The target is an XRE family transcriptional regulator from Burkholderiales: MTANTTLRNRFGARVRELRKAQTGLSQEAFADKCGFVRSYMGKIETGKANPSLDSIQTIADALGVPVKTLFEEDGAEGAPSVQD

The starting binder is a nanobody (VHH) of 122 residues: DVQLVESGGGSVQAGGSLRLSCAASGRTSSIYEMAWFRQAPGKEREFVVAIDRKDGFTSYADSVKGRFTISVDNAKDTVYLQMNSLKPEDTAVYYCAAVLGSPEFASHYDYWGLGTQVTVSS

Folding the sequences together gives this model.
Amino acid sequence: MTANTTLRNRFGARVRELRKAQTGLSQEAFADKCGFVRSYMGKIETGKANPSLDSIQTIADALGVPVKTLFEEDGAEGAPSVQD
Amino acid sequence: DVQLVESGGGSVQAGGSLRLSCAASGRTSSIYEMAWFRQAPGKEREFVVAIDRKDGFTSYADSVKGRFTISVDNAKDTVYLQMNSLKPEDTAVYYCAAVLGSPEFASHYDYWGLGTQVTVSS
């Protein structure tokens, strides 16, 4: 069992998934859209950062989704809420 | 407040290697992240790689992963870009950039070098 937190890893993977599906932007271009330092976005997506509530809201706005969408887990794969 | 000076550019055959350096001077203690960008003729400037100076976390553009490696020497306030397996599409002016401040409020790089030309011929 690793020291990594499950929430940070799941959130990071979800952000990466939605970034690709909703924007098609590269990680670095999406960091620019959020106004984040590029290494910070990289840390977020790999579960290496503990993003603030303000950062989470910024990410949701940049993706065009409500904040709750960033935390939705509808199964092991292919979340069914909408066609991705 | 911060000056960035690139060096190490030049011409190389495809498949070759080059190592770029970017030396920072001035108020370097305020630098959060240093990065490399590149711009080929007729194209938009594109991100290549960034490194967080404090913990060494790196972010690479997909097009250079596995071929390019960034490192930092904090004692010299210098970052290096080792470019291996170079392709003609890597031909560009390479710019060093630095951002100050916090990760949540740095949407722009505050300081830029003048760039160094890298030319890769087939």

The site centres on target residues G35 to K43, where a loop runs into a helix. Binder Y32 and E33 in CDR1 rest against target V37, and E33 hydrogen-bonds to the side chain and backbone of target S39. In CDR2, D52 and D55 form salt bridges with target K43, while F57 covers target S39, G42, K43 and K48. In CDR3, P103 and A106 pair backbone to backbone with target V37 and G35 respectively, and E104 hydrogen-bonds to target Y40, S52 and S55. Binder F37, F47 and Y109 gather around target R38.

Numbering is sequential along each chain and follows no antibody scheme. All structures and binding outcomes here come from computation rather than experiment. Each step modifies the baseline, the best design up to that point.

Step 1 makes the binder edits S59V and P103S, which are predicted to improve binding. S59 only grazes the target, whereas valine settles against target R38 and S39, plausibly filling space that serine leaves open. S103 gives up proline's backbone hydrogen bond to target V37. Binder E104 takes that bond over while losing its bonds to target Y40 and S52, and F105 meets target F36. Either edit could be responsible, and both enter the baseline.

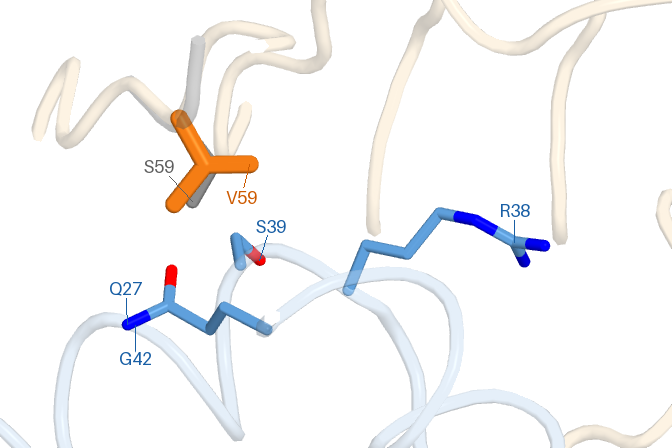
S59V beside target Q27, R38, S39 and G42, with the old side chain gray, the new one orange and target residues blue. Here and below, any dashes link polar atoms that lie close in one sampled model; a bond that most other predictions lack is treated as absent in the text.

Step 2, D55Q with V59Y, is predicted to weaken binding greatly. The model cannot place this variant reliably, so only the old contacts offer clues. Glutamine lacks the charge that D55 presents to target K43, and tyrosine may be too large for valine's place against target R38 and S39.

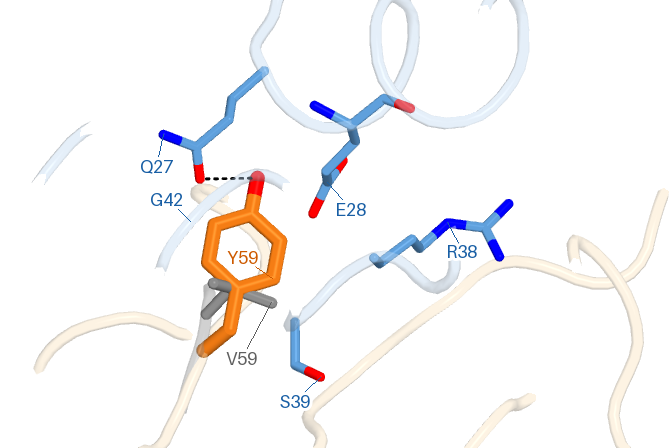
V59Y with target Q27, E28, R38, S39 and G42.

With E33M and D55P in step 3, the design is far less likely to bind, by the model. No dependable arrangement emerges. Methionine cannot reproduce the carboxylate's hydrogen bonds to target S39, while proline removes a charged partner for target K43 and may distort the CDR2 turn.

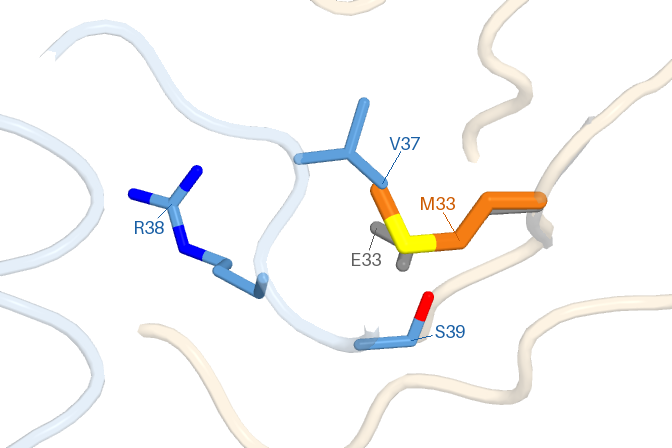
E33M overlaid on the baseline pose, near target V37, R38 and S39.

Step 4 introduces E33D and D52S, and the modelled interface deteriorates. The shorter acid at 33 still contacts target V37 and hydrogen-bonds to target S39. Serine at 52, however, loses the salt bridge to target K43 and only skims the surface. That loss is the more visible explanation, though shortening E33 may also carry a cost.

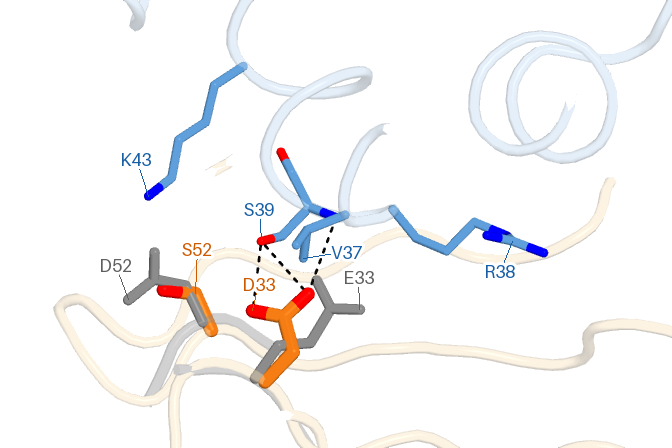
E33D and D52S facing target V37, R38, S39 and K43.

In step 5, E33N and F105Y are predicted to impair binding severely. The new contacts are uncertain because the complex is poorly defined. Asparagine is shorter than glutamate and neutral, so it may hold target S39 less well. Tyrosine adds a hydroxyl to a ring that lies against target F36, D54 and T58. This step alone cannot divide the blame.

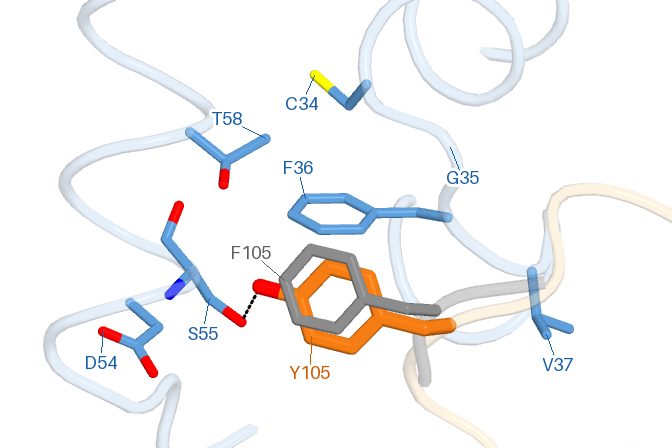
F105Y among target G35, F36, D54, S55 and T58.

The step 6 variant, Y32L with D52P, is predicted to bind more weakly. Leucine keeps little of tyrosine's contact with target V37. Proline lies against target S39 but cannot form the salt bridge to target K43, and the new nonpolar contact apparently does not make up for these losses.

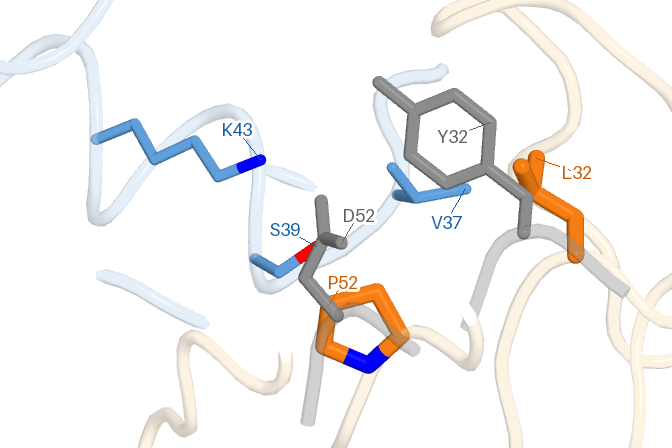
D52P and Y32L near target V37, S39 and K43.

Step 7 pairs Y32V with F105H and is predicted to weaken binding. Valine hardly reaches target V37, and histidine leaves the target F36, D54 and T58 patch for a glancing contact with G35. CDR3 also rearranges: the backbone bond to target V37 moves from binder E104 to S103, and A106 loses its bond to target G35. Binder E104 regains its hydrogen bond to target Y40, seemingly too little to compensate.

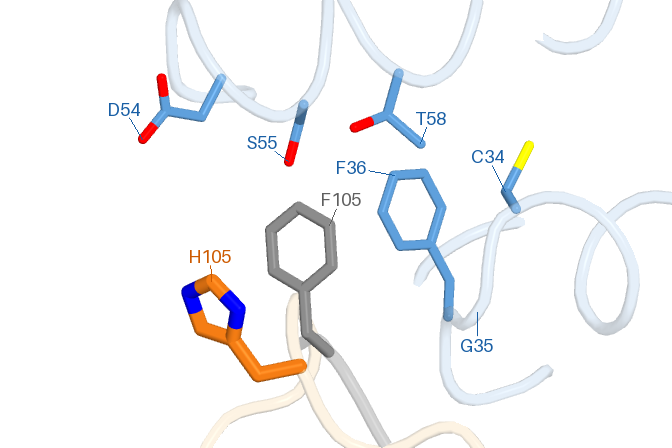
F105H beside target G35, F36, D54 and T58.

D55R and V99A, in step 8, make binding much less likely, by the model. The variant has no trustworthy position on the target. Arginine puts a positive charge where an acid paired with target K43, which suggests repulsion, and alanine trims a CDR3 side chain that contacts target V37.

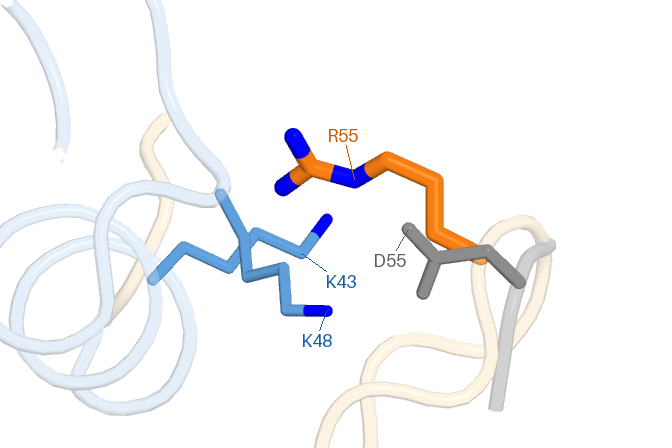
D55R superimposed on the baseline pose, with target K43 and K48.

Under step 9's F57V and F105L, the modelled interface deteriorates. Valine still meets target G42, K43 and K48, while leucine keeps target F36 but loses D54 and T58. Binder Y32 gains a hydrogen bond to target K43, and V59 shifts from target S39 toward Q27 and E28. The smaller side chains probably cover these surfaces less fully than the rings do.

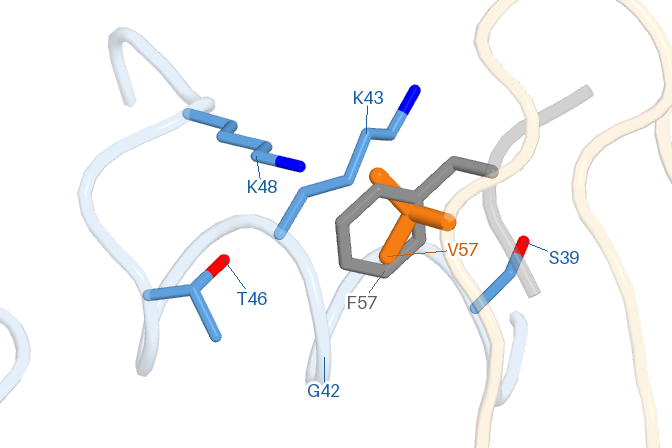
F57V against target S39, G42, K43, T46 and K48.

Step 10 combines V59S and F105Y, which are predicted to impair binding. Restoring serine loosens the contact with target R38 and S39, and tyrosine here retains only target F36 from the old patch. The result is consistent with valine contributing in step 1, but the accompanying edit prevents a clean test.

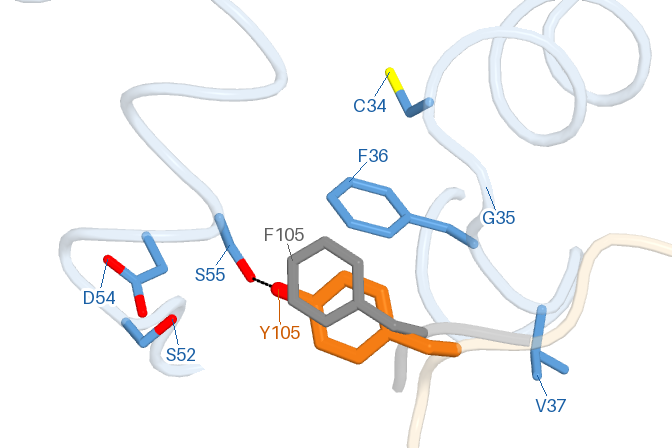
F105Y with target G35, F36, V37, S52, D54 and S55.

In step 11, E104D and F105Y leave predicted binding about unchanged, and the baseline stays. Aspartate preserves the backbone bond to target V37 and adds a hydrogen bond to target Y40. This time tyrosine keeps the whole patch and hydrogen-bonds to target T58 and the backbone of target D54 and S55. The added bonds bring no net gain, perhaps because polar groups must shed water to form them. Since Y105 can be tolerated, E33N becomes the likelier culprit in step 5.

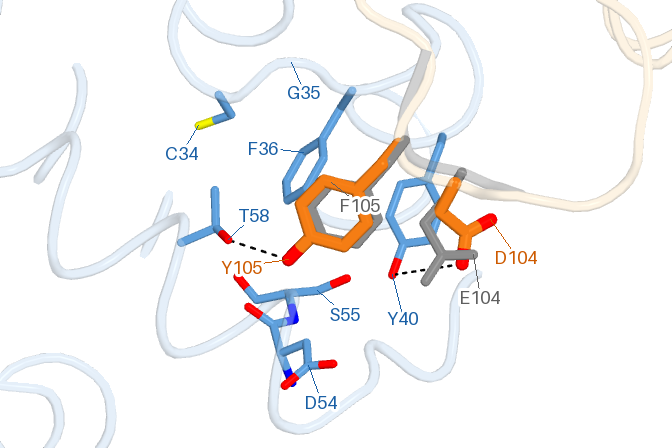
F105Y and E104D near target F36, Y40, D54, S55 and T58.

Step 12 brings E33L and Y109W, and the design is predicted to bind far more weakly. The model finds no convincing way to seat it. Leucine's side chain cannot hydrogen-bond to target S39, and tryptophan adds bulk where Y109 only brushes target R38. Like steps 3 and 5, this points to a need for an acid at 33, although each has a second edit.

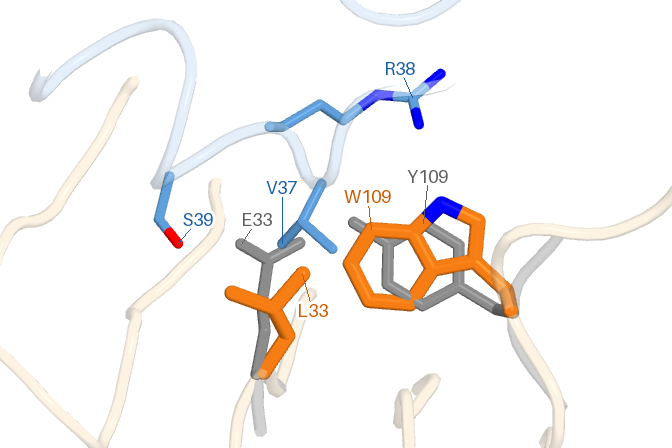
E33L and Y109W placed on the baseline pose, beside target V37, R38 and S39.

F57Q and E104M, in step 13, are predicted to weaken binding. Glutamine stays against target G42 and K43 and hydrogen-bonds to K48, while methionine keeps the backbone bond to target V37 and the contact with Y40. Binder Y109 gains a hydrogen bond to target R38, and V59 trades target S39 for E28. These contacts do not clearly explain the decline, though losing the ring at 57 echoes step 9.

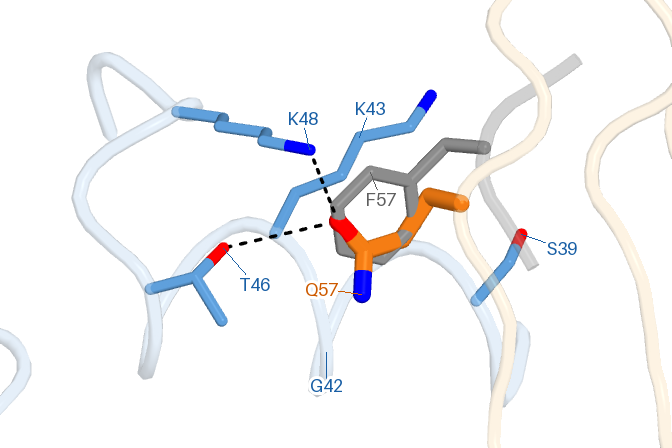
F57Q alongside target S39, G42, K43, T46 and K48.

In step 14, with V59G and F105S, the modelled interface deteriorates sharply. The binder's placement becomes unreliable. Both edits strip away nonpolar surface, one facing target R38 and S39 and the other facing target F36, D54 and T58, so the binder probably loses support in separate parts of the site at once.

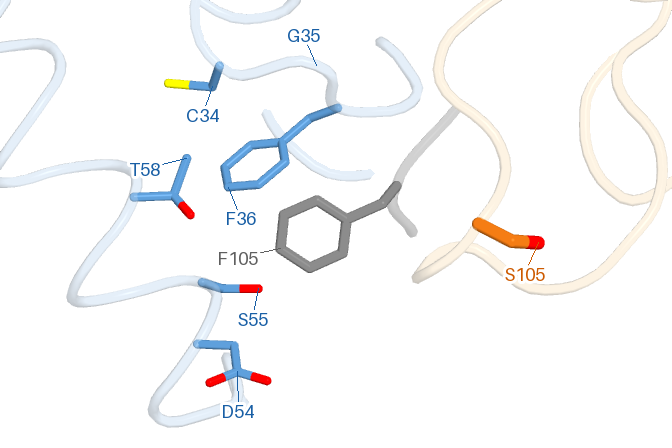
F105S overlaid on the baseline pose, near target F36, D54, S55 and T58.

Step 15, A106R with S107N, has no clear effect on predicted binding and is not carried forward. Arginine maintains the backbone bond to target G35 and adds contact with V37. Asparagine loses serine's faint contact with target D32 and G35. Position 106 seems to work mainly through its backbone, which would explain why it accepts such a different side chain.

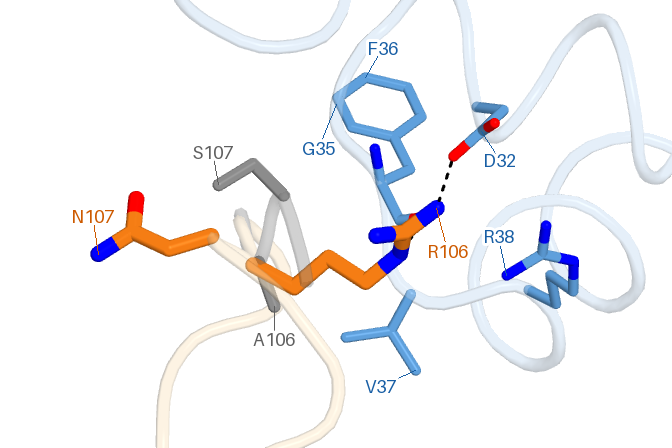
A106R and S107N with target D32, G35, F36, V37 and R38.

Step 16's Y32L and D55G leave the design less likely to bind, by the model. Leucine does hold contact with target V37 here, but glycine makes no lasting contact in place of the salt bridge to target K43. The missing charge is the simpler explanation, in line with the earlier replacements of D55.

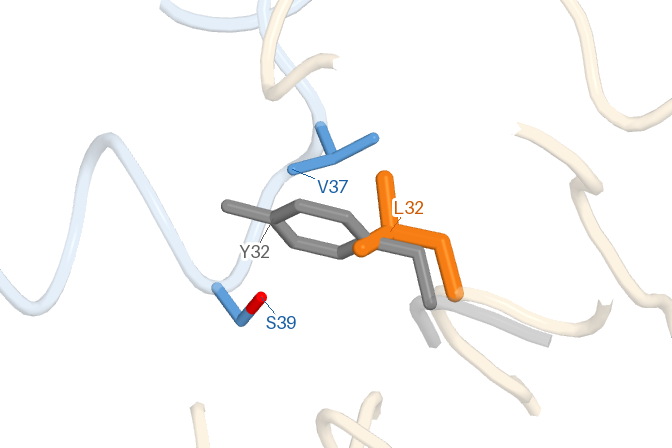
Y32L next to target V37 and S39.

Step 17 makes V99Y and E104H, which are predicted to strengthen binding greatly. Both positions keep their partners: tyrosine lies against target V37, and histidine retains the backbone bond to V37 and the contact with target Y40. The visible gains come further along CDR3, where A106 adds a backbone bond to target V37 and S107 closes against target G35. The new rings may seat the loop more snugly, though neither can be credited alone. Both join the baseline.

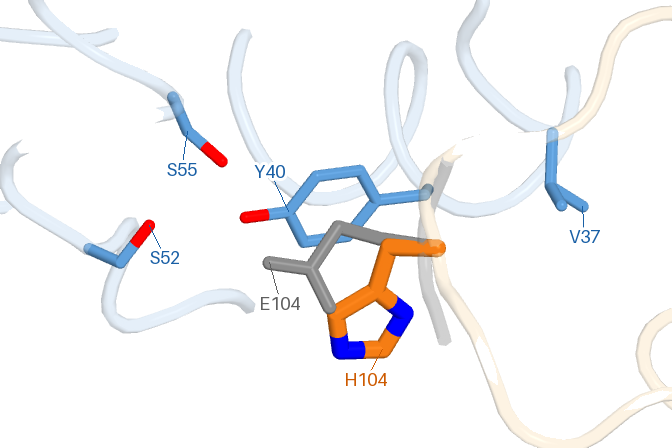
E104H among target V37, Y40, S52 and S55.

With K54R and A106T in step 18, the design is predicted to bind more tightly. Threonine preserves the backbone bonds to target G35 and V37, and neighbouring S107 gains a hydrogen bond to target D32 and a backbone-mediated one to target R38. Against this, binder F105 loses target D54 and T58, and D52 sits less closely against target K43 while keeping its salt bridge. Binder K54 has no regular partner, and arginine brings a like charge near target K43. The gains around S107 may outweigh these costs, and both edits are kept.

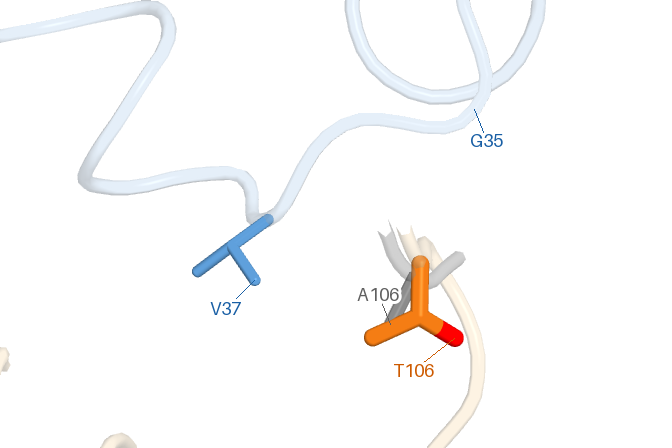
A106T beside target G35 and V37.

The best design overall carries K54R, S59V, V99Y, P103S, E104H and A106T, and is predicted to bind far more tightly than the start: DVQLVESGGGSVQAGGSLRLSCAASGRTSSIYEMAWFRQAPGKEREFVVAIDRRDGFTVYADSVKGRFTISVDNAKDTVYLQMNSLKPEDTAVYYCAAYLGSSHFTSHYDYWGLGTQVTVSS

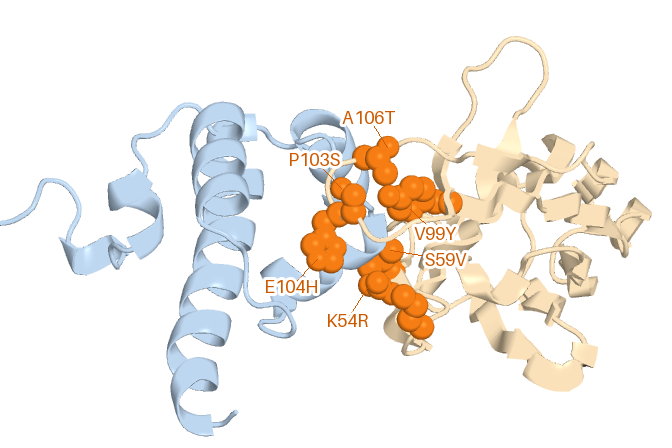
The whole final complex, with the target pale blue, the binder pale orange and side chains that differ from the start as orange spheres.

The predictions favor a binder that encloses target V37 and pairs its CDR3 backbone with the target's G35 to V37 loop. Tyrosines at binder 32 and 99 supply the enclosure, positions 104 and 106 supply the backbone bonds, and S107 reaches target D32 and R38. Side chains at 104 and 106 have some freedom, with histidine against target Y40 and threonine in the best combination. Along the adjoining helix, the model prefers glutamate at binder 33 for target S39 and aspartates at 52 and 55 for target K43. It also favors phenylalanine at 57, a compact nonpolar valine at 59, and phenylalanine or possibly tyrosine at 105 against target F36.

Because every step changes a pair of residues, these preferences are inferences, and binder R54 in particular has no demonstrated merit of its own. The predictions argue against removing the acids at binder 33, 52 or 55, shrinking the rings at 32, 57 or 105, and making 59 much larger or smaller. Extra side-chain hydrogen bonds do not by themselves promise a better modelled interface, so they are a poor reason to give up these anchors.